# Minibinder variants against a Curtobacterium HEPN domain-containing protein

The target is a HEPN domain-containing protein from Curtobacterium.

Target sequence: MAPSPPQEGRTLTPPKLPSTTDGDGAFMRGRLEKAKGFLESAETLFEFGAEDGILSPTSPHANSFVDLCVDAGIAAADAICIGKTGRYSSGASHNDGVSILRDATDRPIAKHLETLVRVKNKAAYSARSVDASDIQNAGAAARALVAVAEDLV

Starting binder sequence: SKTKKEKEFEKKTRKMVRKLAKGLERKNAEGVKKEYIELKKKGEAPSIEDLISLVEKHVLPHDPSYQPYLEFLKEIKKELE

This is the structural model for those sequences.
């Protein structure tokens, strides 16, 4: 029996380059304003649904809160990428958006978007609603990305 | 970027909206209205216009069942005029 080759990833073929497109200062500011709006909506639904500072996964607002956090983080990431490089992710894959943000910034900032993409994918591929850690992590990640974007503008 | 004071004002506004909404849900609309008006007289509450704007922009697009709450805020606005 031959052993499998060691895998360095051999993942093997290089991934294709992520799709990006040009963005200017007006578009950057527009994406930031959308990010701030999504986050304010998320925070407001959290406040309405929370008891003692905790938003239950069974709350009718739990899925909307997470969806708005994801929307806020994606819009903020676009603004960050434009502010750093003049370009932002234009592809269909949110995983490509994470690598574009990482290349434009650093791993800690990109980790926030990775968290949001992971939660979005979980909700999309399963009938299960979000859990308590998804709610907390999505909120923290969205707030962090919007804060980074606000500091750039 | 937002200052610490601006972030605290936004949080205060969300909390006031929640308090008024919970009062309406719990059949204590007159009690929470009275409390809001007293806080407003002390300069300790957000304007009714800020509360209405928050609901219109950030709640109703995601949960239209809060429409009666917007109507309640508009009644409070009339009482303050």
């Amino acid at each position: 029996m031959a052993p499998s080759p060691p895998q360095e990833g051999r993942t093997l073929t290089p991934p294709k380059l992520p799709s990006t497109t040009d963005g200017d200062g007006a578009f950057m500011r527009g994406r930031l304003e959308k990010a701030k709006g999504f986050l304010e909506s998320a925070e407001t639904l959290f406040e309405f649904g929370a008891e003692d500072g905790i938003l239950s996964p069974t709350s009718p607002h739990a899925n909307s809160f997470v969806d708005l956090c994801v929307d806020a983080g994606i819009a903020a990431a676009d603004a960050i990428c434009i502010g750093k490089t003049g370009r932002y992710s234009s592809g269909a894959s949110h995983n490509d958006g994470v690598s574009i943000l990482r290349d434009a910034t650093d791993r800690p900032i990109a980790k926030h978007l990775e968290t949001l993409v992971r939660v979005k994918n979980k909700a999309a591929y399963s009938a299960r609603s979000v859990d308590a850690s998804d709610i907390q992590n999505a909120g923290a990640a969205a707030r962090a990305l919007v804060a980074v974007a606000e500091d750039l503008v | 970027s937002k200052t610490k004071k601006e972030k605290e004002f936004e949080k205060k506004t969300r909390k006031m909206v929640r308090k008024l909404a919970k009062g309406l849900e719990r059949k204590n609309a007159e009690g929470v209205k009275k409390e809001y008006i007293e806080l407003k007289k002390k300069g300790e509450a957000p304007s009714i216009e800020d509360l209405i704007s928050l609901v219109e922009k950030h709640v109703l697009p995601h949960d239209p069942s809060y429409q009666p709450y917007l109507e309640f805020l508009k009644e409070i606005k009339k009482e303050l005029e």

All structures and binding outcomes here come from a prediction model, and none has been measured experimentally.

1. R14K, in helix 1 of the binder, is predicted to bind worse than the starting design, which remains the parent. R14 forms a salt bridge with target E40 and lies against target E43, T44 and E47, whereas the mutant cannot be placed with confidence. Lysine keeps the charge, so arginine's longer reach or broad guanidinium group probably matters too.

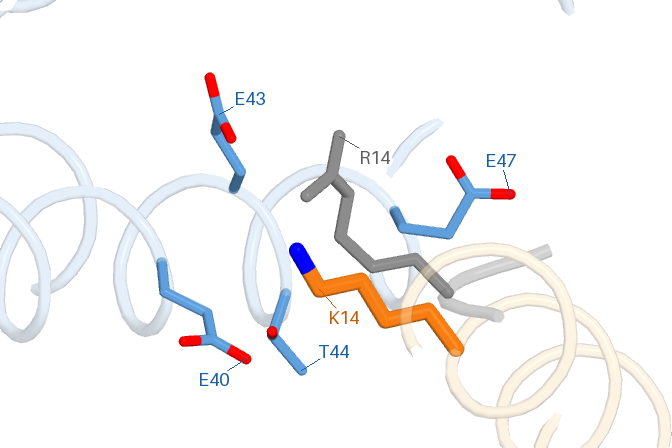
R14K, with the old side chain in gray, the new one in orange and target E40, E43, T44 and E47 in blue. In every panel, a dashed line is a polar contact in that particular model; only those that persist from model to model count as bonds in the text.

2. H58N, in helix 3, gives a large predicted loss. The parent's histidine rests against target G37, E40 and S41 and hydrogen bonds to S41. The mutant has no reliable docking. Asparagine can also hydrogen bond, which suggests that the ring's fit against the target helix counts as well.

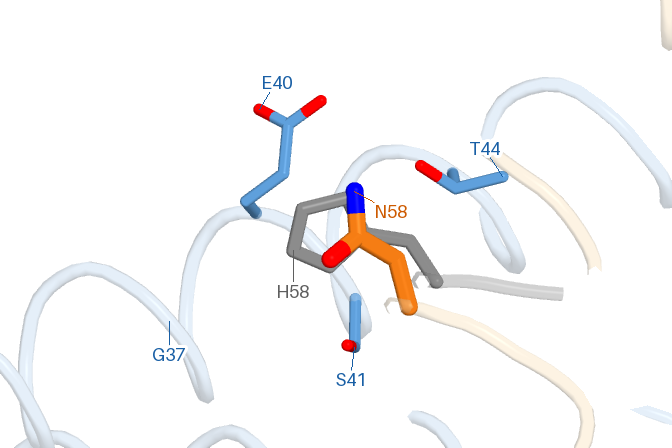
H58N beside target G37, E40, S41 and T44.

3. K57S/V59T is expected to be a much weaker binder. In the parent's helix 3, K57 only grazes target S41, while V59 meets the ring of target F48. Putting a hydroxyl into that nonpolar contact is a plausible cost, but the mutant's position is uncertain and neither change is tested alone.

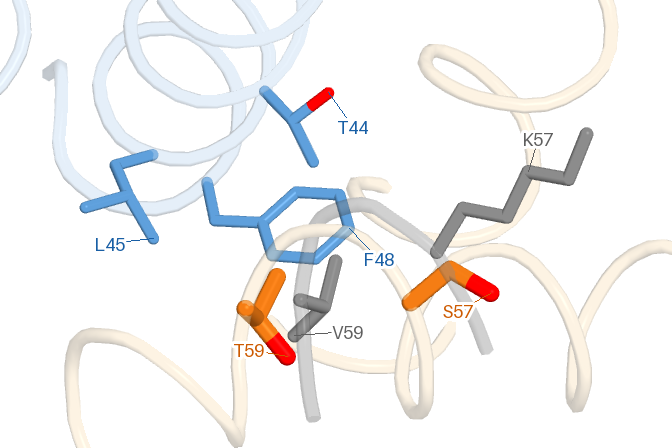
K57S/V59T with target T44, L45 and F48.

4. R14S/R18K is far less likely to bind, by the model, which settles on no convincing complex. In the parent, R18 reaches from helix 1 to hydrogen bond with the backbone of target E47, F48 and A50, and pairs with target E51. Lysine is less suited to such a spread of bonds, and serine is probably too short to replace R14. Their shares of the loss are unknown.

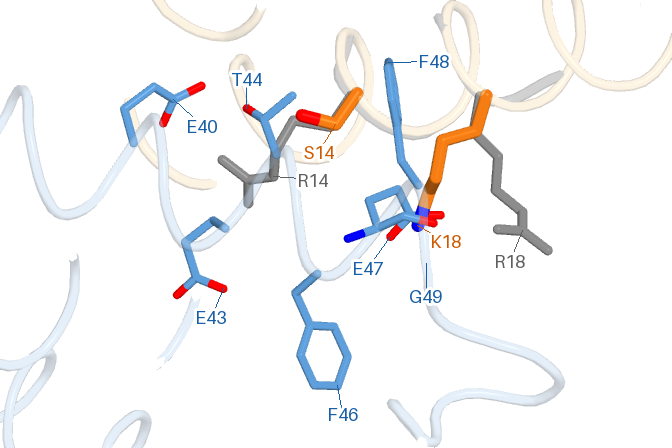
R14S/R18K laid onto the parent's pose, near target E40, E43, T44, E47 and F48.

5. With L54F, the design is predicted to bind much worse. L54, in helix 3, touches target T44, and no dependable arrangement emerges with phenylalanine there. The side chain stays hydrophobic, so the likely difficulty is fitting a larger, rigid ring against the target helix.

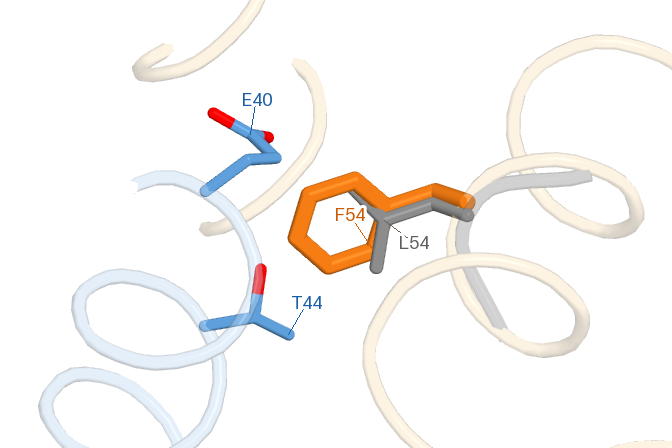
L54F overlaid on the parent's pose, with target E40 and T44.

6. R14P brings a large predicted loss. The mutant is not confidently docked, and proline has no way to make the arginine's salt bridge with target E40. It also lacks a backbone amide hydrogen and may distort helix 1, though losing the arginine could be explanation enough.

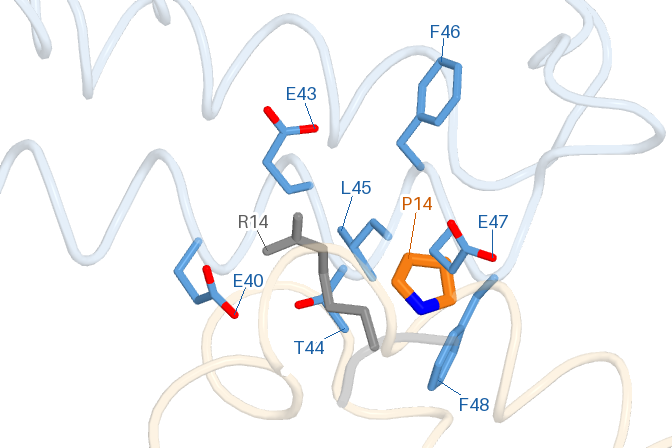
R14P set on the parent's pose, near target E40, E43, T44 and E47.

7. R18Q/H58F is expected to bind far more weakly, and its placement is unresolved. Glutamine removes the charge that R18 offers target E51, while phenylalanine keeps a ring at binder position 58 but cannot hydrogen bond to target S41. With helices 1 and 3 altered together, either change or both could be responsible.

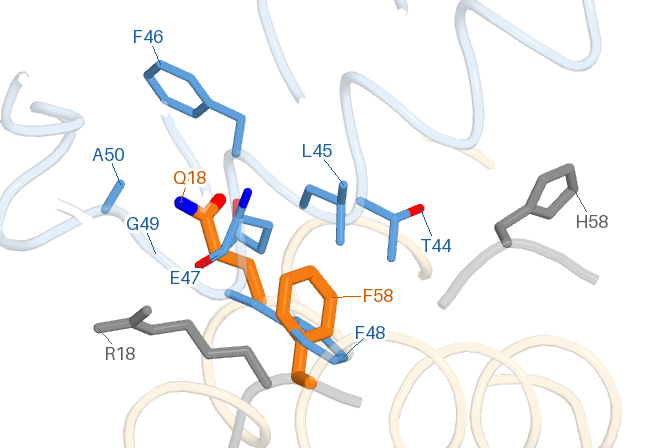
R18Q/H58F superimposed on the parent's pose, with target T44, E47, F48 and A50 among the residues drawn.

8. E10D leaves predicted binding about the same, and the parent is kept. Both acids, on helix 1, sit close to the like-charged target E40, so shortening the side chain presumably leaves the repulsion in place. Elsewhere, binder R18 loses its hydrogen bond to the target F48 backbone and binder H62 loses touch with target L45, at no evident net cost.

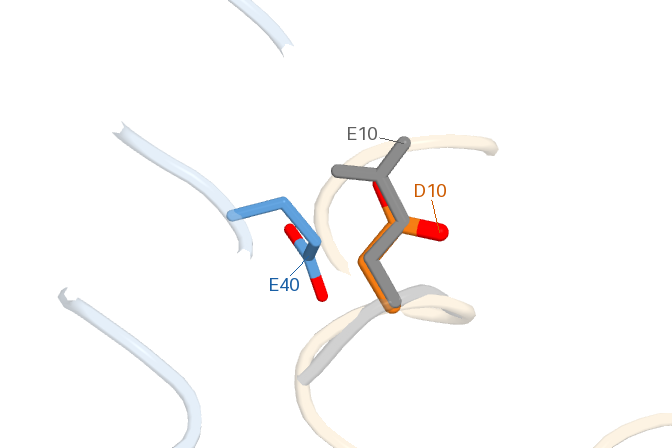
E10D next to target E40.

9. R14L makes binding much less likely, by the model. Leucine favors helices and can mimic the nonpolar stem of arginine, but it cannot pair with target E40, and no trustworthy complex results. A hydrophobic side chain seems a poor match for a patch lined by target E40, E43 and E47.

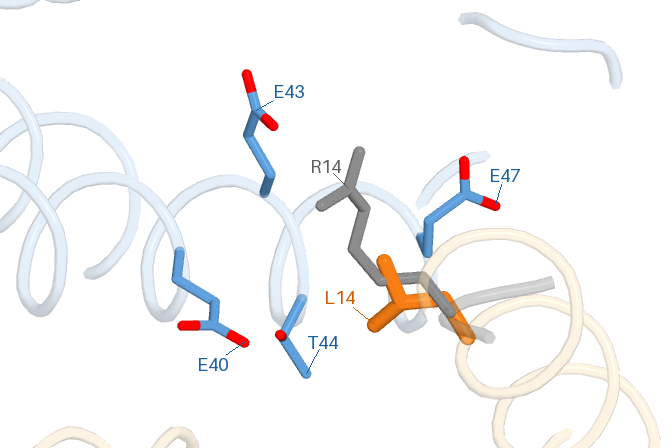
R14L with target E40, E43, T44 and E47.

10. R14E is predicted to bind far worse. The change puts a negative charge where the parent's arginine meets target E40, E43 and E47. Repulsion in place of a salt bridge is the natural reading, although the mutant's position is too uncertain to show it.

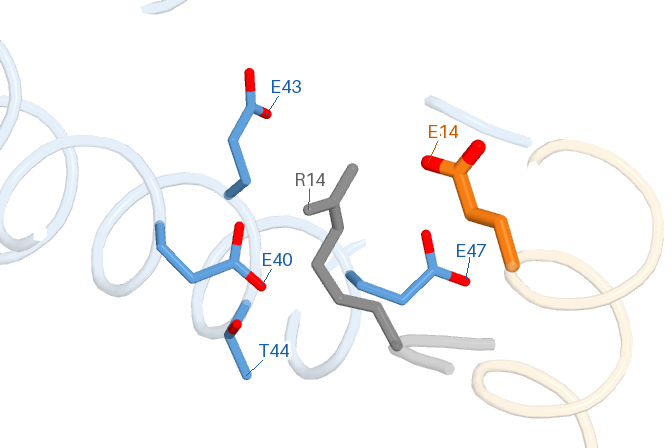
R14E laid onto the parent's pose, beside target E40, E43, T44 and E47.

11. The L54Y mutant is expected to be a much weaker binder. Tyrosine replaces the leucine that sits against target T44, and the binder is left without a well-defined position. Phenylalanine fares similarly, which points to aromatic bulk more than to the hydroxyl.

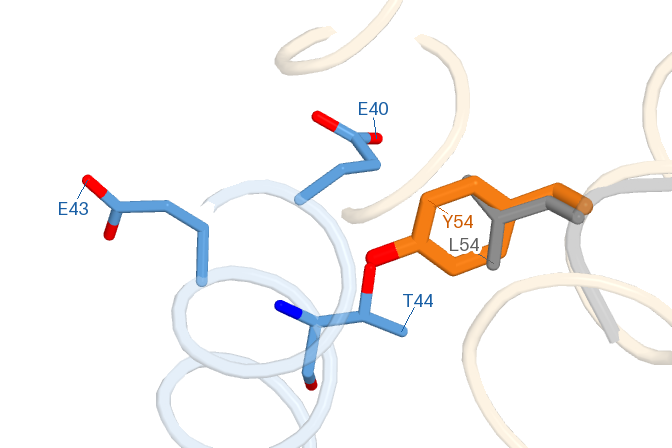
L54Y overlaid on the parent's pose, with target E40, E43 and T44.

12. For R14N, the predicted loss is large. Asparagine is polar but short and neutral, an unlikely substitute in the bridge to target E40, and the docking is unreliable. Among the single changes at binder position 14, lysine costs least, suggesting that a long, positive side chain is what suits this acidic patch.

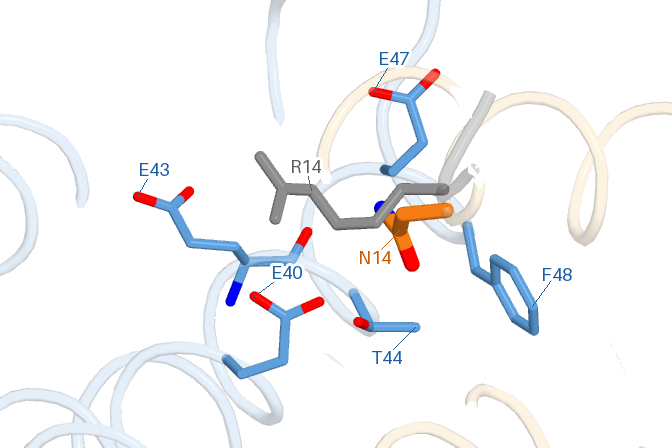
R14N set on the parent's pose, with target E40, E43, T44, E47 and F48.

13. For D63M, the predicted gain is large, and this mutant becomes the parent. In the loop after helix 3, D63 touches only target H61. Methionine keeps that contact and extends to target L45 and P60, while binder H62 gives up its own contact with L45. A flexible, nonpolar side chain probably covers this hydrophobic surface better than a short carboxylate, which is costly to take out of water.

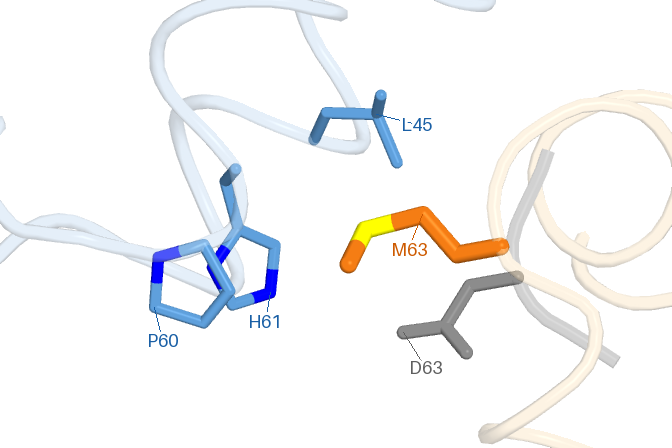
D63M with target L45, P60 and H61.

14. E10M/Y69L is predicted to bind better than the D63M parent, and both changes are carried forward. M10 still lies against target E40, now without a like charge. In helix 4, Y69 has no consistent target contact, whereas L69 meets target F48. Binder K2 loses a contact with target K36. Relief of repulsion and fuller burial of F48 are both plausible contributions, and this pair does not separate them.

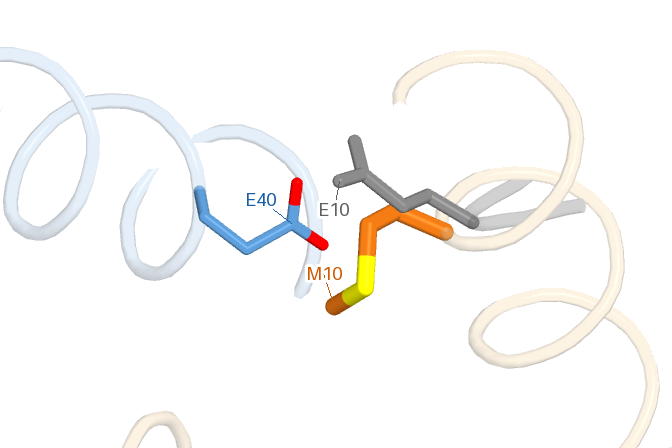
The E10M change beside target E40.

15. R18P is expected to be a weaker binder than the new parent and is not kept. Proline still touches target E47 and F48, but the arginine's hydrogen bonds to the target backbone and its salt bridge with target E51 disappear. Binder K22 also loses its bridge to E51 and shifts its hydrogen bond from the backbone of target F48 to that of A50. A new contact between binder A21 and target F48 apparently does not make up for the lost polar network.

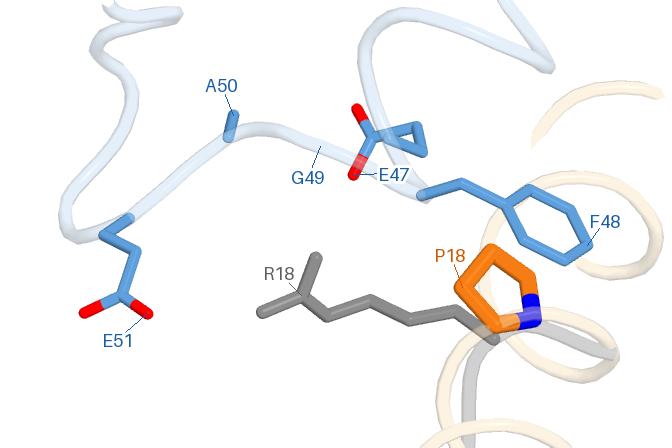
R18P with target E47, F48, G49, A50 and E51.

16. K15Y/K22N is much less likely to bind, by the model, so the parent stands. In its helix 1, K15 pairs with target E47, while K22 pairs with target E51 and hydrogen bonds to the target F48 backbone. The mutant removes both positive charges and has no credible placement. Reduced attraction to the acidic surface is a reasonable inference, without singling out either change.

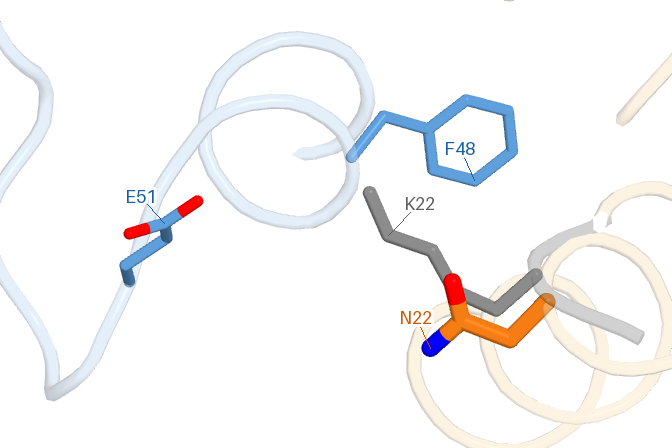
The K22N change near target F48 and E51.

17. V17A is predicted to bind better and is carried forward. Valine and alanine both touch target F48 from helix 1, so the contacts do not explain the gain. Alanine's greater helix propensity or smaller size may help.

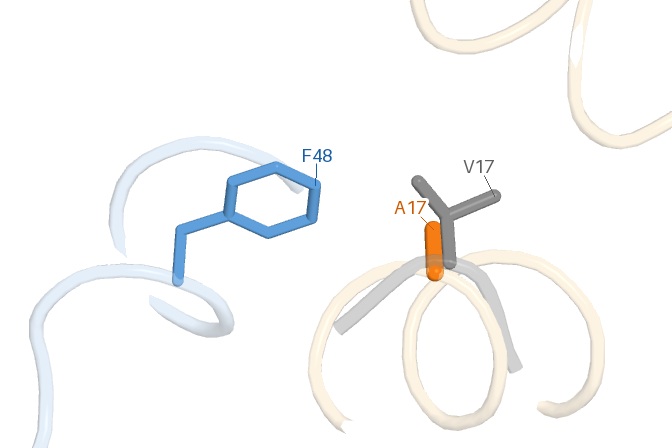
V17A next to target F48.

The best design overall is E10M/V17A/D63M/Y69L. It is expected to be a much stronger binder than the starting design, and its interface is modelled with confidence.

Final binder sequence: SKTKKEKEFMKKTRKMARKLAKGLERKNAEGVKKEYIELKKKGEAPSIEDLISLVEKHVLPHMPSYQPLLEFLKEIKKELE

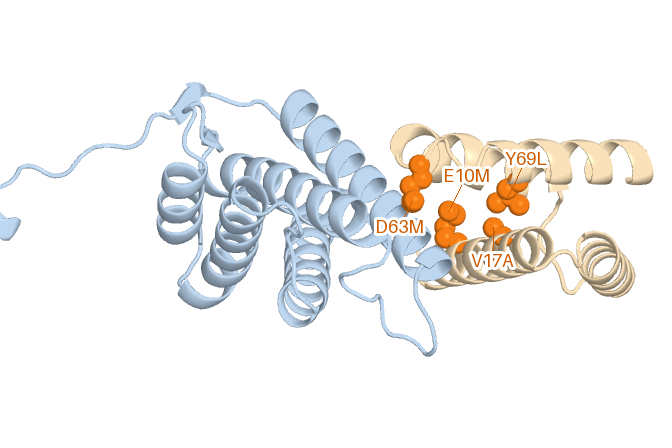
The final complex, with the target in pale blue, the binder in pale orange and the side chains that differ from the start as orange spheres.

The predictions favor a binder that presents long, positive side chains along helix 1 to the target's glutamates. Arginine is preferred at position 14, facing target E40, and at position 18, where it engages target E51 and the nearby backbone. In the final model, binder K7 also pairs with target E150, K15 with target E47, and K22 and R26 with target E51.

They also favor nonpolar cover for target F48, supplied by binder A17, V59, Y66 and L69, with alanine preferred to valine at 17. Methionine at binder position 63, reaching target L45, P60 and H61, gives the largest predicted gain. Helix 3 does best with leucine at 54 against target T44 and histidine at 58 hydrogen bonding to target S41. Methionine at binder position 10 and leucine at 69 are supported only as a pair.

By these predictions, the things to avoid are replacing binder R14 or H58, even conservatively, proline at 14 or 18, aromatic rings at 54 and aspartate at 63. The combined changes also argue, less specifically, against making binder position 59 polar or stripping helix 1 of the positive charges that face the target.